Mutating a minibinder against a DinB-like protein

The target is a DinB-like domain-containing protein from the FCB group of bacteria, and this sequence may be just one domain of it. The site is mostly helical, formed by stretches near both ends of the chain and a few loop residues.

Target: MNTITPILETFRYNHFIMGLLTDDLSEKHAVWRMRGQTGSSVTWTVGHLCRLREETIHLLNGPQSKRFKKPISDALDADGSKEHDFQALMDVWNELHDGVERVLPDATEDIFQTVIKKPMAPPQVKTVLDALIFYGWHEAYHMGTMAMIRPH

Starting binder, 92 residues in three helices: SSSDELDKELRKAFEEFYSLMKKILKKAAEEGKIPKDELEKAFGKYIKLQSMFLLGILQGAMDDNPDDDPKAIKFVLSIVKKLIELLKKKLS

Structure prediction before any mutation:
């Protein structure tokens, strides 16, 4: 109960900030990269965070959906040379946030204490609880990065 | 200087965010959602996680823009101010 509340609030704040940063972005500006061609773009970053939201739901024994694969793959491959469907990507983000909202409040202490068998994050992340705390921070880090990407 | 004023405003905004989160946690305890004898321990965990969250945003803004600290601080400050507005609505 107590541990769930601050973790869920972090994911809610990240979702709120995502809206602030993306509501008025064009597809052209969404592929603009930090430091020219070497940094992450908004499109790539949202795709990356969607993957981690899928993993969050998976670690919480929530349902998976194949419908997310193409928009996420397209976002991770976007380089600005072709159009991409940024709204389809944002629809995936919104569906994944709704997925976290459905699954996280019902999580049990047993799930949080589950040891993650495959290394997926820094070696200090050992349990599901550790991973959720890290992913909440990791999303916040990328919110800061995205805030600084200058649109054309 | 304007940089000193931005640093002061950011610290004040973080402190206001923490204060609002403490009020939300106290309200949850009054409503029976958190045991009252667990409240101080809950504050410690809550403040720790929310500090990580706020500092995460700042670190992300600054890591790829090391020569433009005032711009990074302005963006983080605007985000935190909107979070403060959100929390105030939640308390009312």
């Amino acid at each position: 109960m107590n541990t769930i509340t601050p973790i869920l609030e972090t994911f809610r704040y990240n979702h709120f900030i995502m809206g602030l940063l993306t509501d008025d972005l064009s597809e052209k500006h969404a592929v603009w990269r930090m430091r020219g061609q070497t940094g992450s773009s908004v499109t790539w970053t949202v795709g990356h965070l969607c993957r981690l939201r899928e993993e969050t739901i998976h670690l919480l024994n929530g349902p998976q959906s194949k419908r997310f694969k193409k928009p996420i793959s397209d976002a991770l491959d976007a380089d600005g040379s072709k159009e991409h469907d940024f709204q389809a990507l944002m629809d995936v983000w919104n569906e994944l946030h709704d997925g976290v909202e459905r699954v996280l409040p019902d999580a049990t202490e047993d799930i949080f204490q589950t040891v993650i068998k495959k290394p997926m994050a820094p070696p200090q992340v050992k349990t599901v609880l550790d991973a959720l705390i890290f992913y909440g921070w990791h999303e916040a880090y990328h919110m800061g990065t995205m805030a600084m990407i200058r649109p054309h | 200087s304007s940089s000193d004023e931005l640093d002061k405003e950011l610290r004040k905004a973080f402190e206001e965010f923490y204060s609002l989160m403490k009020k939300i946690l106290k309200k949850a305890a009054e409503e029976g959602k958190i045991p009252k004898d667990e409240l101080e321990k809950a504050f410690g965990k809550y403040i720790k996680l929310q500090s990580m969250f706020l500092l995460g945003i700042l670190q992300g803004a600054m890591d790829d823009n090391p020569d433009d600290d005032p711009k990074a601080i302005k963006f983080v400050l605007s985000i935190v101010k909107k979070l403060i507005e959100l929390l105030k609505k939640k308390l009312s």

All structures here are computed, so every effect on binding is a prediction, not a measurement. Mutations are always in the binder, and each mutant is compared with the baseline, the best design so far.

The first mutant has I57E and N65D. Binder Ile57 in helix 2 rests on target Ala140, and Asn65 in the following loop on target Met148. The predicted interaction is far weaker than the baseline's. No reliable pose emerges, perhaps because both acids face nonpolar partners.

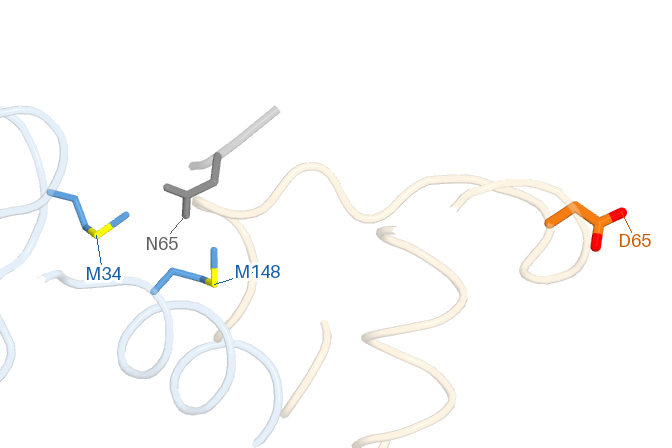
N65D overlaid on the baseline pose near target Met34 and Met148, with the old side chain gray, the new one orange and target residues blue. Each close-up shows one of several predicted models, with close polar atoms joined by dashes; some don't hold up in repeat predictions, and the text doesn't count them.

Next come I34T, K45Y and M52V. Binder Met52 lies against target Ile133, while Ile34 and Lys45 graze target Asn2 and Thr3. The set is predicted to hinder binding badly. Placement becomes uncertain, and valine may be too short to reach Ile133.

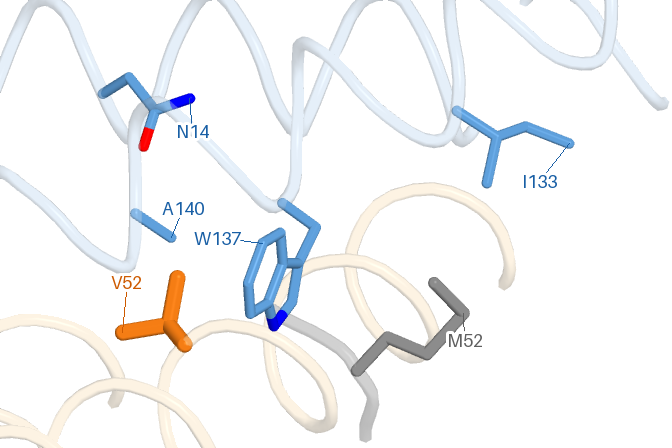
M52V overlaid near target Ile133 and Trp137.

Take E38L, Q50L and A72K. Binder Gln50 hydrogen-bonds to the backbone of target Pro6, while Glu38 and Ala72 brush target Asn2 and Met148. The modelled effect is strongly unfavorable. No pose is dependable; leucine cannot make that bond, but its share of the blame is unclear.

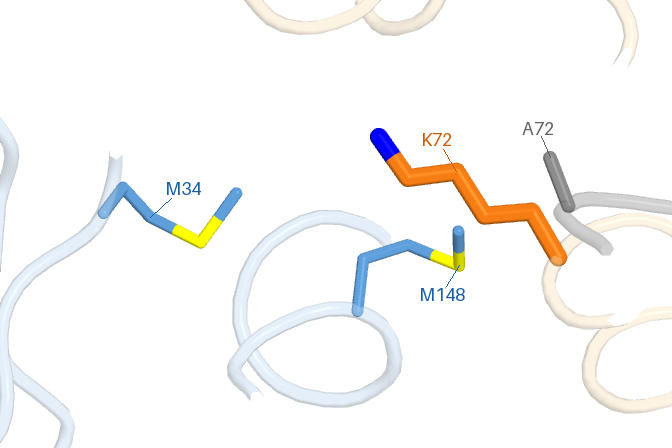
A72K overlaid near target Met34 and Met148.

K33Y, G60L and I79W come together. Binder Lys33 skims target Met1, Gly60 sits close to target Tyr141, Gly144 and Thr145, and Ile79 in helix 3 meets target Ile17. Predicted binding is much weaker. The binder finds no clear placement, plausibly because leucine or tryptophan needs too much room.

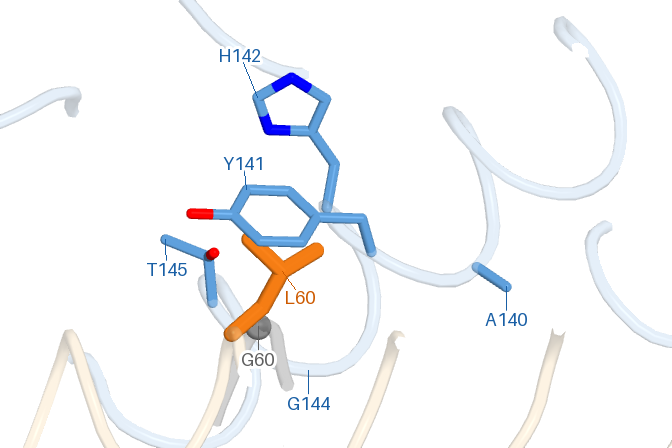
G60L overlaid near target Tyr141, Gly144 and Thr145.

G60T, A61D and N65I change that same glycine, the alanine lying on target Gly144, and the asparagine on target Met148. They are expected to hurt binding severely. The pose is unresolved, and I suspect the helices approach too closely here for larger side chains.

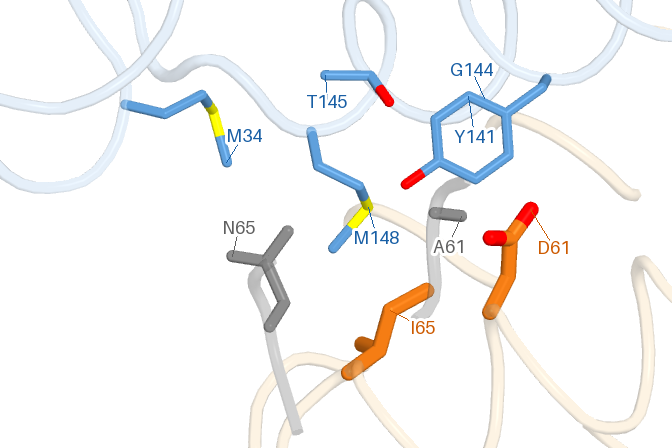
A61D and N65I overlaid near target Gly144 and Met148.

F17Y in helix 1 and L87E in helix 3 replace residues that both lean on target Tyr13. The prediction is favorable. Both newcomers keep that contact and hydrogen-bond to Tyr13, which probably outweighs placing an acid near target Glu9. Binder Phe75 also gains target Leu21, while binder Asp64 loses its salt bridge to target Arg35. The pair enters the baseline.

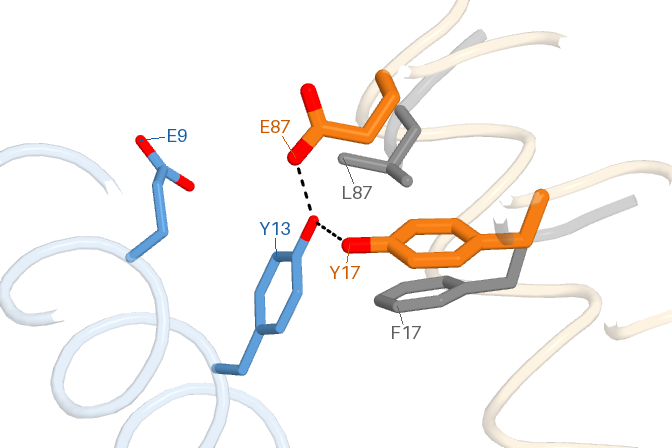
L87E and F17Y with target Glu9 and Tyr13.

Now consider Q59M, G60D and E87M. Binder Gln59 and Gly60 adjoin target Tyr141, and Glu87 bonds to target Tyr13. This mutant's computed interaction is far weaker. It has no trustworthy pose, possibly from crowding at binder position 60 or losing the Tyr13 bond.

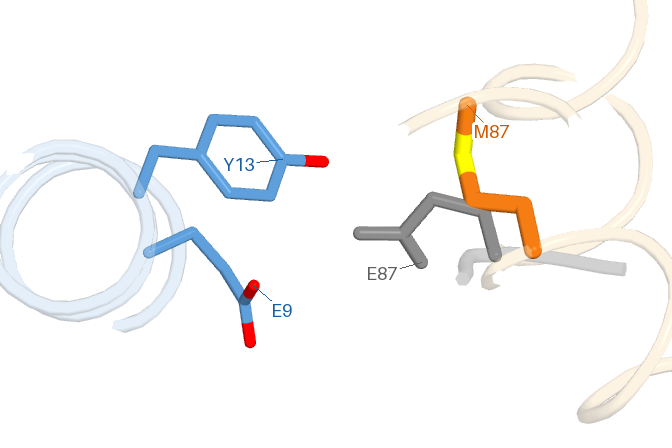
E87M overlaid near target Glu9 and Tyr13.

With I34F, L83K and E87D, the binder's old residues touch target Met1, Tyr13 plus Phe16, and Tyr13, respectively. The changes are predicted to hinder binding greatly. Binder Lys83 gains a salt bridge to target Glu9 but leaves Phe16, Phe34 loses Met1, and the shorter Asp87 stays near Glu9 without bonding to Tyr13. Binder Tyr17 and Gln50 lose their hydrogen bonds too, so one salt bridge apparently cannot compensate.

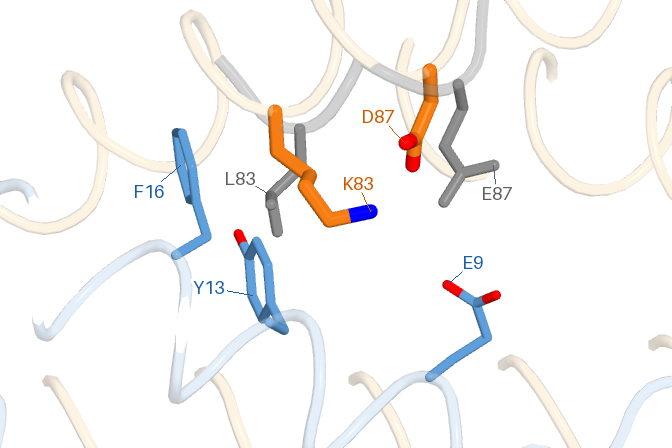
L83K and E87D with target Glu9, Tyr13 and Phe16.

Then come I34L, Q50I and F53E. Binder Ile34 touches target Met1, Gln50 bonds to target Pro6, and Phe53 covers target Thr10, Tyr13, Ile17 and Ala140. There is essentially no predicted effect, and the baseline stays. Leu34 lets go and Glu53 keeps only Thr10 and Ala140, but Ile50 now meets Tyr13, perhaps offsetting the lost ring.

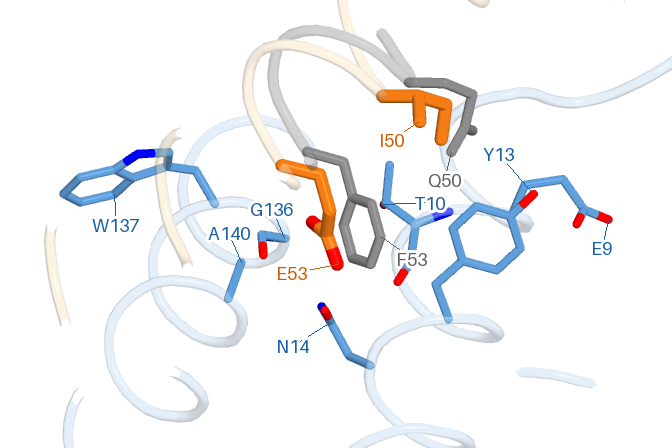
F53E and Q50I with target Thr10, Tyr13 and Ala140.

A61L and N65K alter an alanine nestled against target Gly144 and Met148, and an asparagine now just brushing Met148. The modelled interaction falls far below the baseline's. No settled pose appears, consistent with little room at binder position 61.

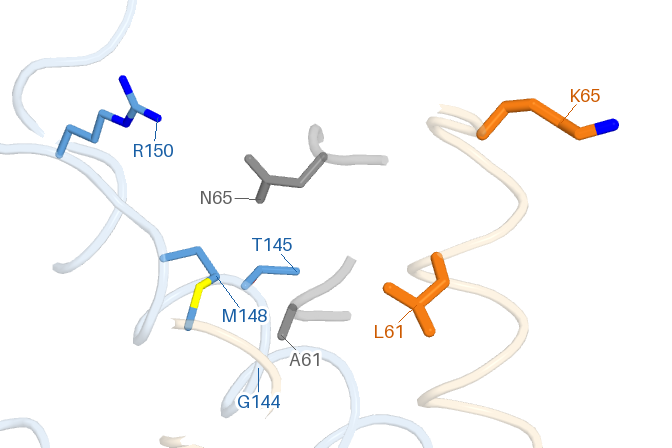
A61L and N65K overlaid near target Gly144 and Met148.

Y46F and I79K replace the binder's contacts with target Pro6 and Ile17. They are predicted to impair binding heavily. Placement is unreliable, and a charge against Ile17 seems a likelier cause than the missing hydroxyl.

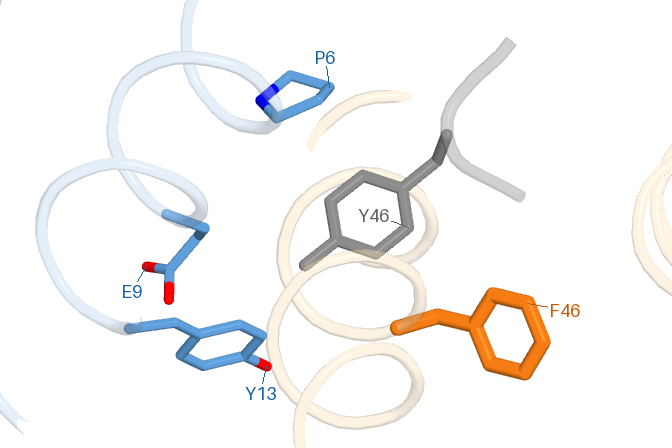
Y46F overlaid near target Pro6, Glu9 and Tyr13.

G60Y, N65Y and K82L involve the light contacts around target Gly144 and Met148, plus a lysine lying across target Phe16 and Leu20. The computed result is very unfavorable. No convincing pose forms, and a ring replacing glycine is the obvious suspect.

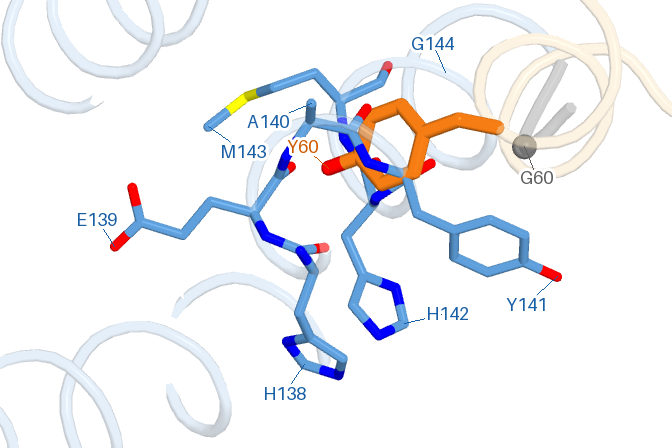
G60Y overlaid near target Ala140, Tyr141 and Gly144.

In I57K, K82M and L83F, the outgoing residues contact target Ala140, Phe16 plus Leu20, and Tyr13 plus Phe16, respectively. Expected binding is much weaker than the baseline's. The pose is uncertain; as with glutamate, a charge at binder position 57 may suit Ala140 poorly.

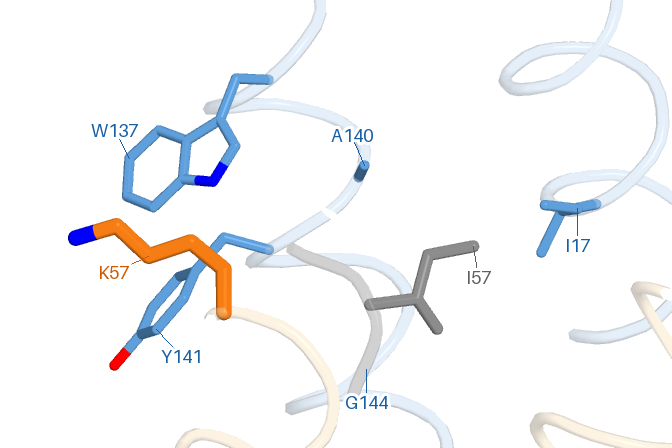
I57K overlaid near target Ile17 and Ala140.

Q50S, F53Y and L86E change the bond to target Pro6, the ring between target Tyr13 and Ala140, and a glancing contact with target Phe16. They are predicted to hinder binding. Binder Tyr53 adds hydrogen bonds to target Asn14 and Glu86 rests on Phe16, but Ser50 holds nothing. Unlike isoleucine, serine may leave a gap, and the acid may also be costly beside a ring.

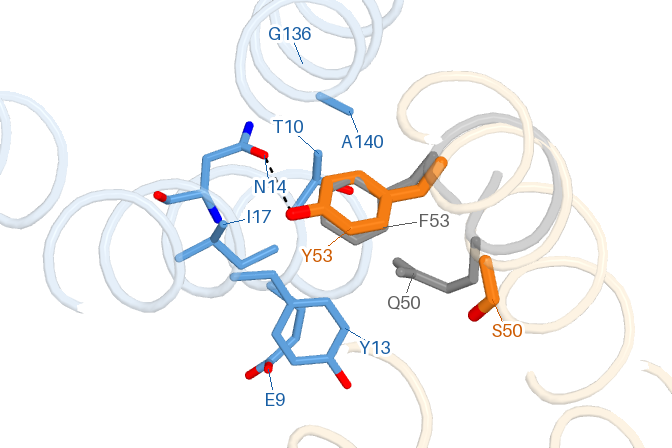
F53Y and Q50S with target Thr10, Tyr13 and Asn14.

F75Y and K90P affect a ring against target Leu21, Ala147 and Met148, and a salt bridge to target Glu9. The prediction is sharply unfavorable. No firm placement results, conceivably because the hydroxyl enters a greasy patch or proline disrupts the end of helix 3.

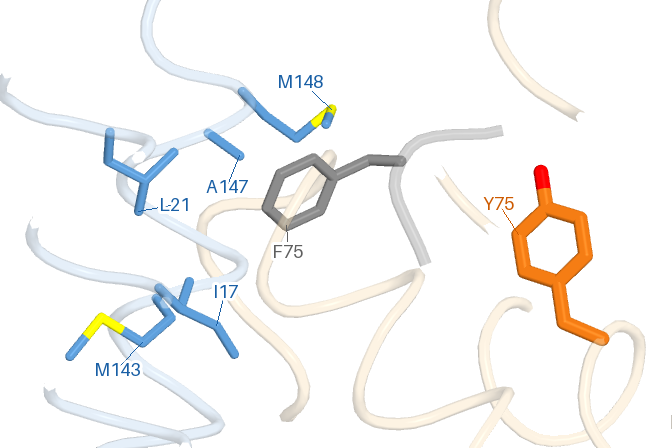
F75Y overlaid near target Leu21, Ala147 and Met148.

Of the binder residues changed by L77I, I79V and L83F, Leu77 has no lasting target contact, Ile79 meets target Ile17, and Leu83 meets target Tyr13 and Phe16. The predicted interaction roughly matches the baseline's, so none is kept. Val79 retains its partner and Phe83 adds Ile17, suggesting that modest hydrophobic swaps fit here.

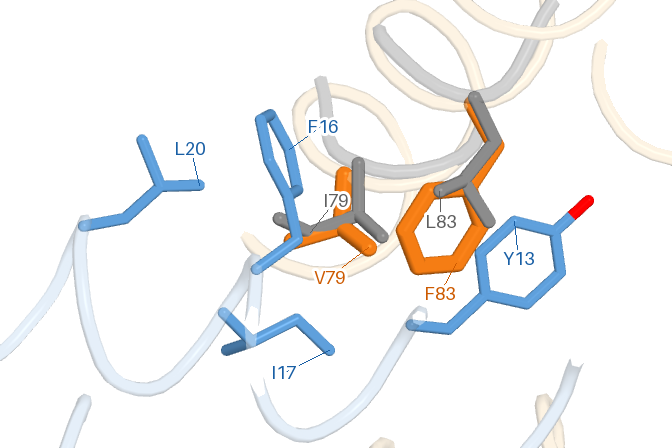
L83F and I79V with target Tyr13, Phe16 and Ile17.

K45E, L49I and D64G change two residues with no persistent target contact and a leucine on target Pro6 and Ile133. They are predicted to help binding. Binder Glu45 grazes target Thr3, Ile49 keeps only Pro6, and Gly64 skims target Met34, Arg35 and Met148. Binder Asp63 gains a backbone hydrogen bond to Arg35, which the flexible glycine next door may permit, though no mutation is isolated. All three join the baseline.

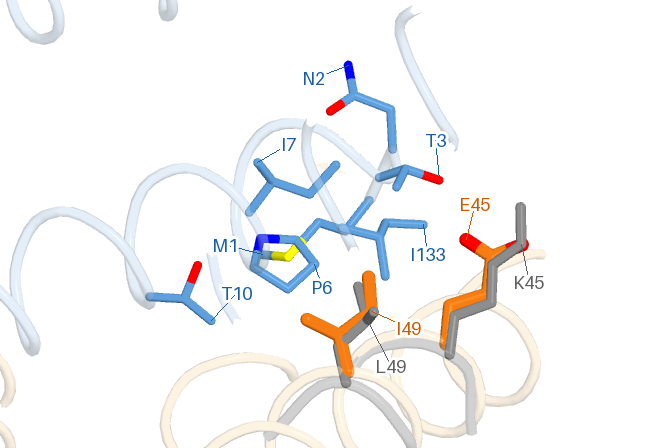
L49I and K45E with target Thr3, Pro6 and Ile133.

E38D, I57Y and L83F replace a residue clear of the target, the contact with target Ala140, and the one with target Tyr13 and Phe16. The computed effect is about nil, leaving the baseline unchanged. Binder Tyr57 keeps Ala140, bonds to target Asn14 and reaches target Ile17 and Met143, while Phe83 trades Phe16 for Ile17. Position 57 seems to accept uncharged bulk.

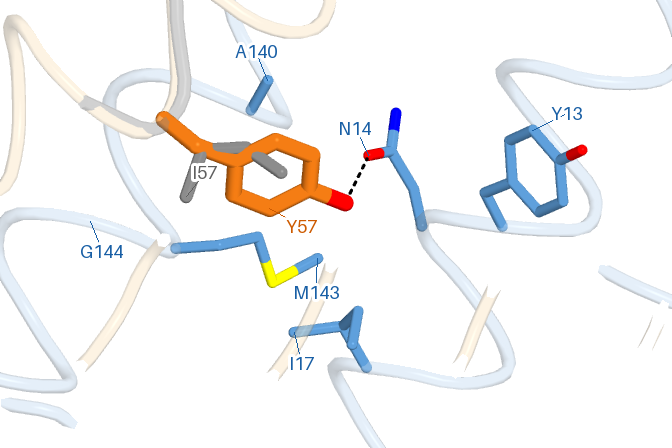
I57Y with target Asn14, Ile17, Ala140 and Met143.

The best design carries F17Y, K45E, L49I, D64G and L87E. It has a confidently modelled interface and is predicted to bind far better than the start.

Final binder: SSSDELDKELRKAFEEYYSLMKKILKKAAEEGKIPKDELEKAFGEYIKIQSMFLLGILQGAMDGNPDDDPKAIKFVLSIVKKLIELEKKKLS

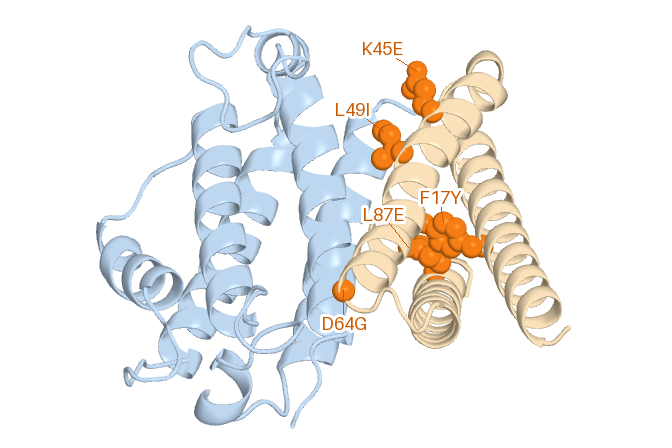
The final complex, target pale blue and binder pale orange, with side chains that differ from the start as orange spheres.

So what does this target want? With the caveat that mutations always came in groups, the predictions favor surrounding target Tyr13 with side chains that both pack and hydrogen-bond, here binder Tyr17 and Glu87. They favor hydrophobic residues at binder positions 57, 75, 79 and 83, facing target Ala140, Met148, Ile17 and Phe16. Binder Gly60 and Ala61 should stay small against the helix bearing target Gly144, while Asp63, beside Gly64, bonds to target Arg35 and Tyr141.

Binder positions 50 and 53 look more adaptable, at least when changed together. The predictions argue against bulk at binder 60 or 61, charge at 57, 79 or 83, and replacing Asn65, although that was only tried alongside other suspect mutations. Extra contacts alone do not guarantee better predicted binding.